# Reading the interface of a minibinder against a ricin B lectin domain

The starting design is a 63-residue minibinder in which two helices flank three strands. It sits mostly against loops of its target, a ricin B lectin domain-containing protein from Streptomyces, of which the sequence here may be a single domain.

Target: MSDLQLASGIYIIGAHIGFRTVLTATPHAVQHGRPVIAAPELIPPITQEWLIERATEDLPGQYHLRPAYGPANQYLNYTDENAYVREGNQVAWRIQPTPFGIQIVSDKDLVLRAEHVGGHILLAPEDDTPNEAWTLHRIR

Starting design: MTDEEIIKLFIEKILGFEVTNDPDKDYRKYYEDGNLIQIDKDGKEYIQEISKKNIEEMEKLLQ

The predicted pose of the binder on its target:
């Protein structure tokens, strides 16, 4: 459990709210970067494909998440309690199992939370709700 | 704005896809009667209900 390993690859990251709702890196930056939101899965899911790679070889279970669409130097990050994609310092995210799937945990021990379809992804304290659980579907 | 207008702008400006039901397009996405309808290039239909609360959250992102 503490040694979860994900193959490097391109993933669709599914939420447990709504129907076919996924982690989405919007294509246009605002003040803090490209907002990361919960949105309906698109066909094709261009803004919803994520490259997940180990952050370092020395820290198993920690990853960088980068949208596959857009500049290759932009990574999942946050400002205050909202998720963004931007360049700069890379956050190493921990991915750990839960009863509903997996949780994606920041370096501040807050987890990604999908509160509403169409809404900004939040960082929030861990709880046992499906809002903080995700599924990972490797597509390449 | 109407719910339809909010969803159209959300898909076009936030998600980056054309809203259209033009049968000559390979991929179509449109809102009808509370549903987001997507059709792939093989004609397969994907239907998702979009609630009023979802539309309110989408509208916040359009500011």
């Amino acid at each position: 459990m503490s040694d979860l390993q994900l193959a490097s690859g391109i993933y669709i990251i599914g939420a447990h709210i709504g129907f076919r709702t996924v982690l989405t890196a919007t294509p246009h930056a605002v003040q803090h970067g490209r907002p990361v939101i919960a949105a309906p899965e698109l066909i094709p899911p261009i803004t919803q494909e994520w490259l997940i790679e180990r952050a370092t070889e020395d820290l198993p279970g920690q990853y960088h998440l980068r949208p596959a669409y857009g500049p290759a130097n932009q990574y999942l990050n946050y400002t205050d309690e909202n998720a963004y994609v931007r360049e700069g310092n890379q956050v190493a995210w921990r991915i750990q199992p839960t009863p509903f799937g997996i949780q994606i945990v920041s370096d501040k021990d807050l987890v990604l939370r999908a509160e509403h379809v169409g809404g900004h992804i939040l960082l929030a304290p861990e709880d046992d709700t499906p809002n903080e659980a995700w599924t990972l579907h490797r597509i390449r | 704005m109407t719910d339809e207008e909010i969803i159209k702008l959300f898909i076009e400006k936030i998600l980056g896809f054309e809203v259209t039901n033009d049968p000559d397009k390979d991929y179509r996405k449109y809102y009808e009667d509370g549903n987001l309808i997507q059709i792939d290039k093989d004609g397969k239909e994907y239907i998702q209900e979009i609630s009023k609360k979802n539309i309110e959250e989408m509208e916040k992102l359009l500011q």

The binder's first helix and the loop after it lie against target Thr26, Ile37 and Leu42 through Pro44. From the strands, binder Lys29, Gln38 and Gln48 form hydrogen bonds to the target backbone, while the second helix follows the target loop from His116 to Gly119. All structures and binding outcomes here are computational estimates, and none has been measured.

Each step mutates the running best and is compared with it.

## 1. E57N and L61M

What happens when the second helix takes both E57N and L61M?

Result: The pair is predicted to bind far better and becomes the running best. Binder Asn57 keeps target His116 but gives up Gly119, while Met61 retains target Ile37 and adds Gly119 and His120. Flexible methionine may fit this loop better than branched leucine. However, contacts shift elsewhere too, and neither mutation can be credited alone.

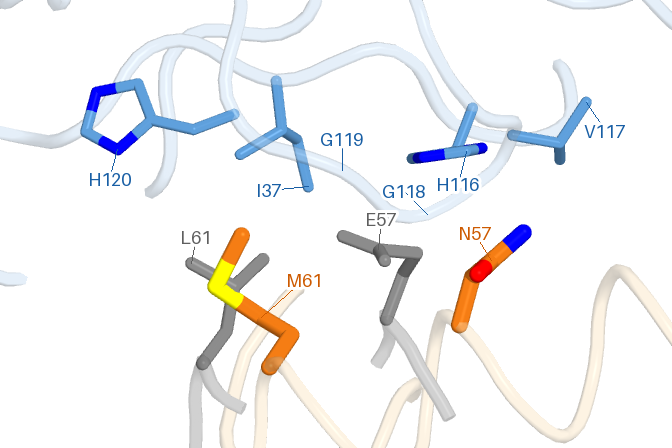
L61M and E57N near target Ile37 and His116 through His120, with old side chains gray, new ones orange and target residues blue. In every panel, a dashed line is a polar contact in that particular model; only those that persist from model to model count as bonds in the text.

## 2. G16S and Y46I

How does the binder fare with G16S in a loop and Y46I in the third strand?

Result: The combination is computed to be highly unfavorable and is dropped. Binder Gly16 grazes target Pro27 and binder Tyr46 rests on target Ile43, but the variant cannot be placed reliably. Losing either glycine's backbone freedom or tyrosine's broad ring could be responsible.

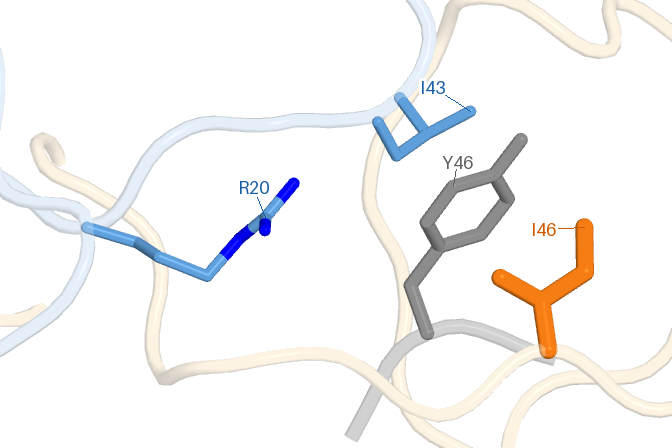
Y46I, laid onto the earlier design's pose, beside target Arg20 and Ile43.

## 3. Q48E

What does Q48E do in the third strand?

Result: It is expected to reduce affinity, so Gln48 stays. This binder glutamine hydrogen-bonds to the backbone of target Phe19 and Arg20 and lies against Phe19 and Pro40. Glutamate keeps only the Phe19 packing. The shapes are similar, so the likely difference is that an amide can donate hydrogen bonds and a carboxylate cannot.

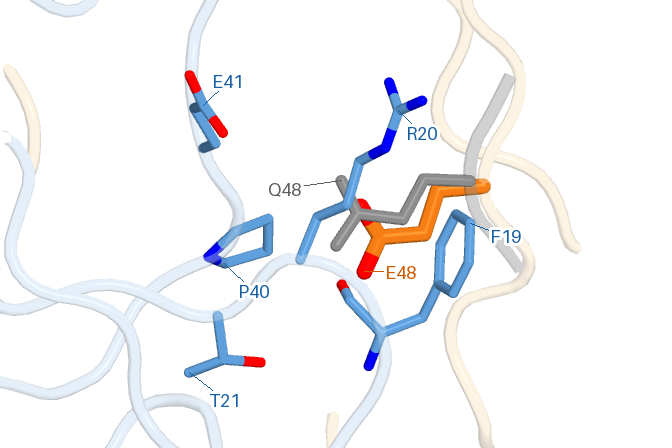
Q48E among target Phe19, Arg20 and Pro40.

## 4. L36H

How does the second strand respond to L36H?

Result: The mutation is predicted to be very harmful and is set aside. Binder Leu36 only brushes target Pro40, yet with histidine there is no dependable model of the complex. So light a contact explains little, though a polar ring may disturb the binder's own packing.

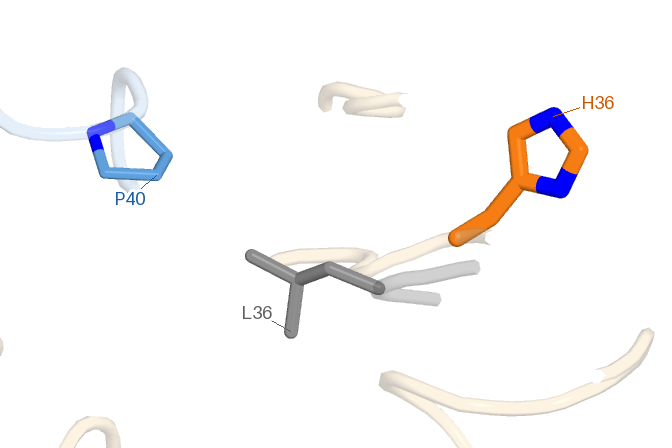
L36H, superimposed on the earlier design's pose, next to target Pro40.

## 5. I47L and M58V

What follows from I47L in the third strand with M58V in the second helix?

Result: The variant is predicted to bind much worse and is not kept. Binder position 47 loses its faint touch on target Phe19. Binder Met58 reaches target Pro40, whereas Val58 only skims Val117, and contacts with target Ile46 and Gly119 also disappear. Valine's short reach and low helix preference may matter, but the two mutations are not separated.

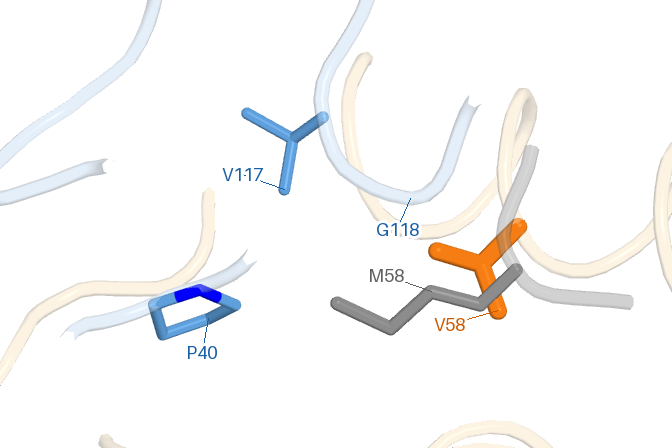
M58V with target Pro40, Val117 and Gly118.

## 6. D40N

What is the effect of removing a charge from the second strand with D40N?

Result: It is expected to hurt severely, and the aspartate remains. Binder Asp40 makes marginal contact with target Ile43, and the asparagine variant has no trustworthy placement. The target contacts do not account for so large an effect.

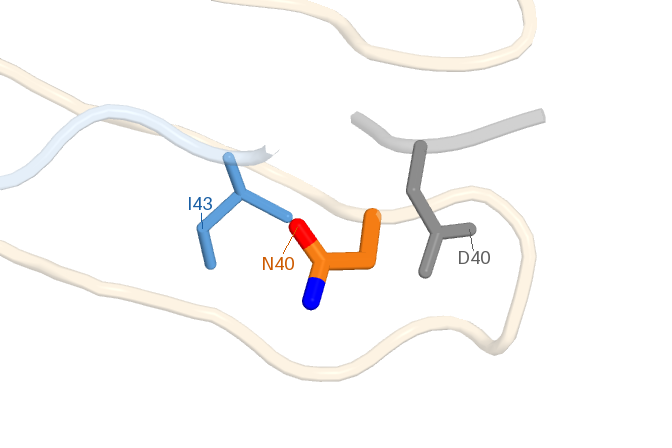
D40N beside target Ile43.

## 7. T20S and Q38F

How do T20S in a loop and Q38F in the second strand fare together?

Result: They are computed to be strongly unfavorable and are discarded. Binder Thr20 has no lasting target contact, but Gln38 hydrogen-bonds to the backbone of target Glu41 and Ile43 and nestles against Leu42 and Ile43. Phenylalanine cannot make those bonds, which may be why the variant finds no convincing position, although T20S could contribute.

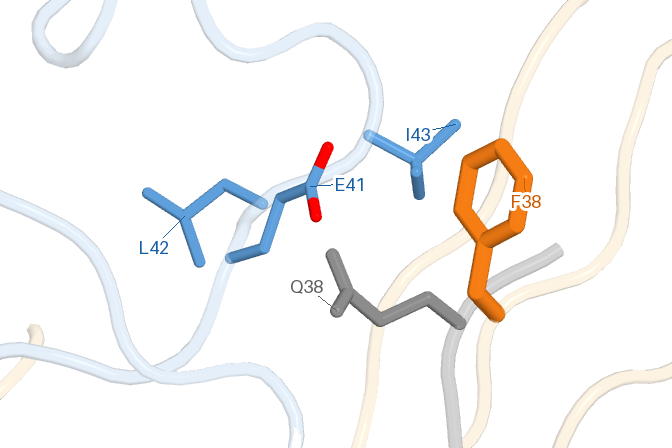
Q38F, laid onto the earlier design's pose, facing target Glu41, Leu42 and Ile43.

## 8. Y27F and Q38S

What about Q38S, this time with the loop mutation Y27F?

Result: This pair is expected to reduce affinity sharply, leaving the running best unchanged. No reliable complex emerges. Phenylalanine preserves the ring that binder Tyr27 sets against target Ile43 and Pro44, but lacks its hydroxyl. Serine is probably too short to reach the target backbone as Gln38 does. Either loss could matter.

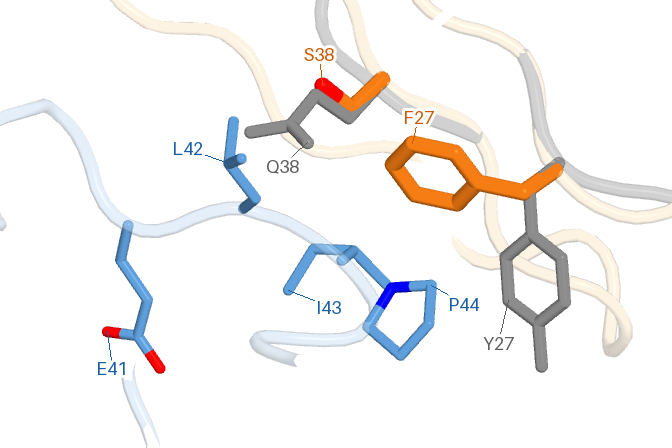
Q38S and Y27F, overlaid on the earlier design's pose, along target Glu41 through Pro44.

## 9. K29F

What does K29F do in the first strand?

Result: It is predicted to be very harmful, so lysine stays. Both side chains touch target Leu42, but only binder Lys29 hydrogen-bonds to the backbone of target Ile43. Binder Phe17 gains a contact with target Pro44, which apparently cannot make up for that polar link.

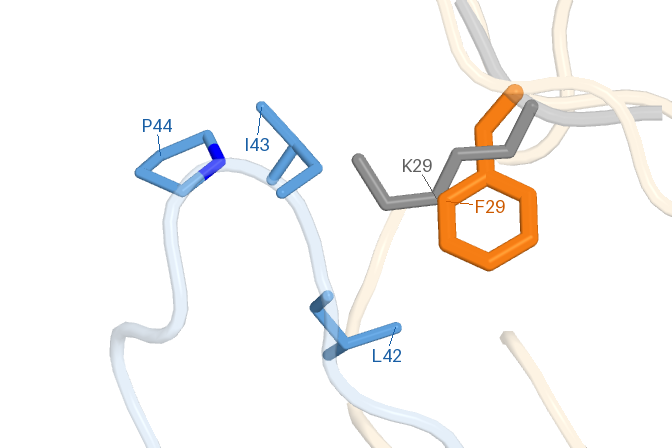
K29F near target Leu42, Ile43 and Pro44.

## 10. I50Y

How does I50Y affect the loop after the third strand?

Result: The variant is predicted to bind far worse and is dropped. Binder Ile50 lightly touches target Pro40, while the tyrosine version cannot be positioned with confidence. The larger ring may crowd this corner, though no contact shows that directly.

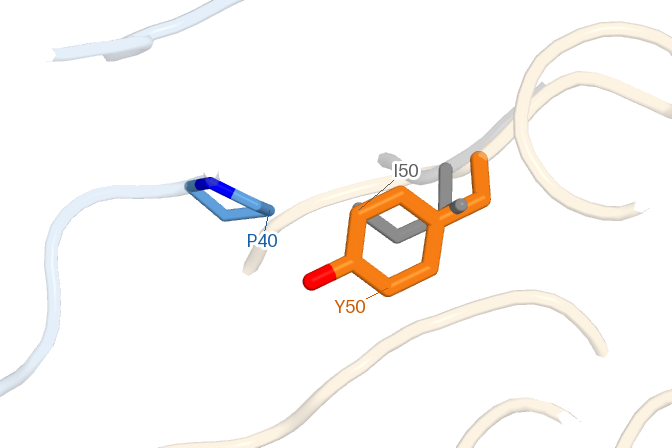
I50Y beside target Pro40.

## 11. G16D and Q48L

What comes of combining G16D and Q48L?

Result: Together they are expected to hurt greatly, and neither is retained. How the variant would sit is unresolved. Leucine cannot reproduce the hydrogen bonds from binder Gln48 to target Phe19 and Arg20, and aspartate adds bulk and charge near target Pro27. Step 3 suggests that the lost amide matters, but its share here is unknown.

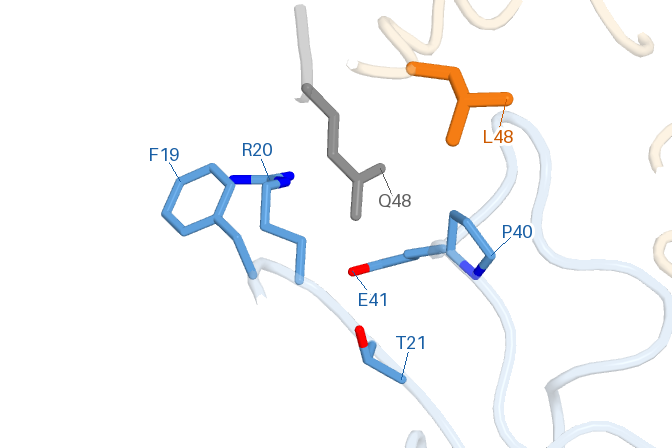
Q48L, laid onto the earlier design's pose, among target Phe19, Arg20 and Pro40.

## 12. N57Q

What happens when N57Q lengthens an amide on the second helix?

Result: The change is computed to be highly unfavorable, so binder Asn57 remains. Both residues lie against target His116, and the contacts leave the difference unexplained. Glutamine matches the original glutamate in length, which hints that a shorter side chain suits this position.

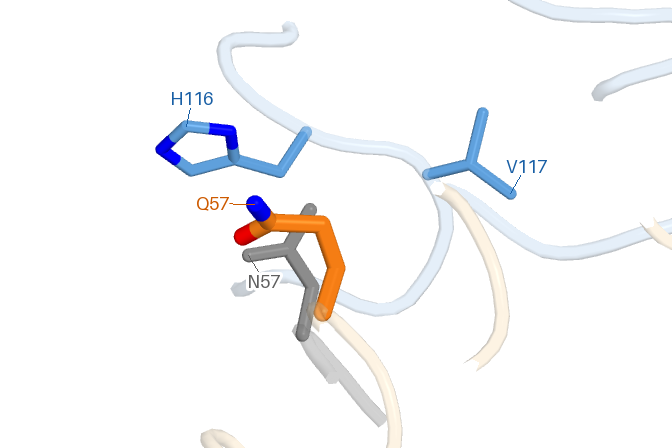
N57Q next to target His116 and Val117.

## 13. N54D

How does adding a charge to the second helix with N54D turn out?

Result: It is expected to enhance affinity and joins the running best. Binder Asp54 rests on target Val117 just as Asn54 does, so no new contact explains the gain. With the shape nearly unchanged, an electrostatic effect is plausible.

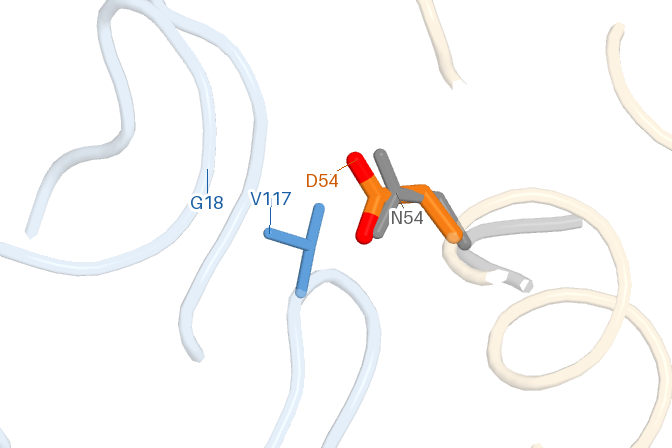
N54D with target Gly18 and Val117.

## 14. F10I

What does F10I do in the first helix?

Result: It is predicted to be harmful and is not carried forward. Binder Phe10 spans target Ile37, Ala39 and Gly118, whereas isoleucine holds no consistent contact. Binder Asn57 and Met58 gain hydrogen bonds to the backbone of target Val117 and Gly118, but binder Leu15 leaves target Ala39 and Asn57 leaves target His116. The ring's reach seems worth more than the new bonds.

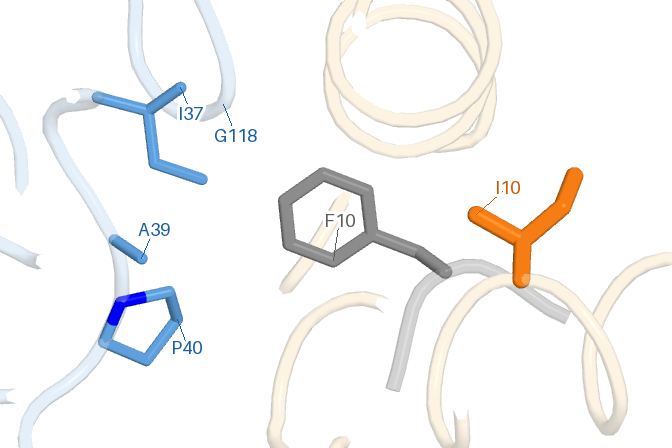
F10I among target Ile37, Ala39, Pro40 and Gly118.

## 15. F17V

How does the loop after the first helix respond to F17V?

Result: The mutation is predicted to be helpful and enters the running best. Binder Val17 keeps target Leu42 but gives up target Ile46. Binder Lys29 and Gln48 also stop packing against target Leu42 and Phe19, respectively. These losses do not explain the gain; perhaps a compact nonpolar group fits with less strain.

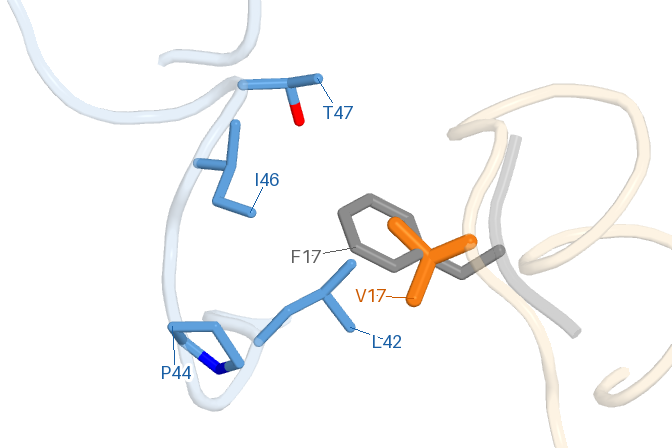
F17V near target Leu42, Pro44, Ile46 and Thr47.

## 16. V17K

What follows when the same position takes V17K?

Result: The variant is predicted to bind much worse, so valine stays. Binder Lys17 still meets target Leu42, and the Lys29 and Gln48 packing lost in step 15 returns. A charge beside nonpolar leucine may be costly because it is partly shielded from water.

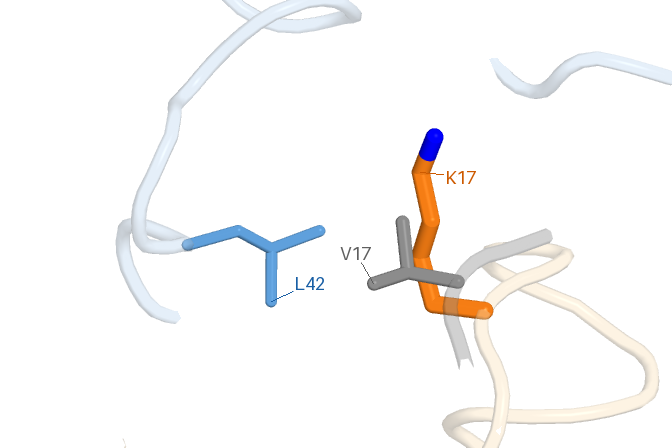
V17K beside target Leu42.

## 17. E49W

What is the effect of E49W in the third strand?

Result: It is predicted to be harmless, with no clear benefit, and is not adopted. Binder Glu49 lies against target Phe19, which tryptophan only grazes, while binder Gln48 gains packing against target Phe19 and Pro40. These changes may roughly cancel.

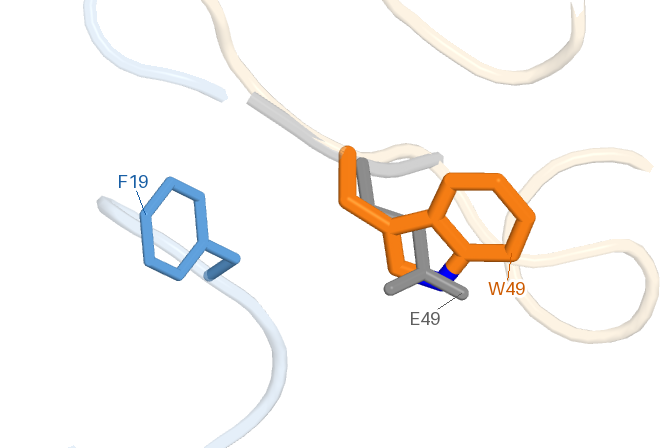
E49W next to target Phe19.

## The final design and what the target wants

The overall best carries F17V, N54D, E57N and L61M. It is predicted to bind far better than the starting design, and its interface is modelled with confidence.

Final design: MTDEEIIKLFIEKILGVEVTNDPDKDYRKYYEDGNLIQIDKDGKEYIQEISKKDIENMEKMLQ

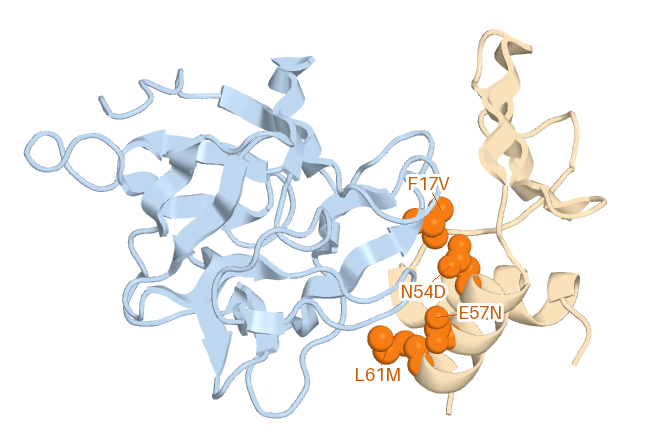
The whole final complex, with the target pale blue, the binder pale orange and side chains that differ from the start as orange spheres.

The predictions favor polar side chains that reach the target's loop backbone: binder Lys29 to target Ile43, Gln38 to target Glu41 and Ile43, and Gln48 to target Phe19. Single mutations support this at positions 29 and 48, while the evidence at 38 comes from pairs.

Around those bonds, they favor nonpolar groups of suitable size: a ring at binder position 10 against target Ile37 and Ala39, and a compact valine at 17 against target Leu42. The best model also has binder Tyr27 and Tyr46 covering target Ile43, and binder Ile50 and Met58 on target Pro40. Along the target loop from His116 to Gly119, the preferred binder combination is Asp54, Asn57 and Met61.

The predictions argue against removing the hydrogen-bond donors or, in the binder, placing lysine at 17, histidine at 36, asparagine at 40, tyrosine at 50 or glutamine at 57. Even positions with little target contact can be sensitive, and extra contacts do not by themselves improve predicted affinity.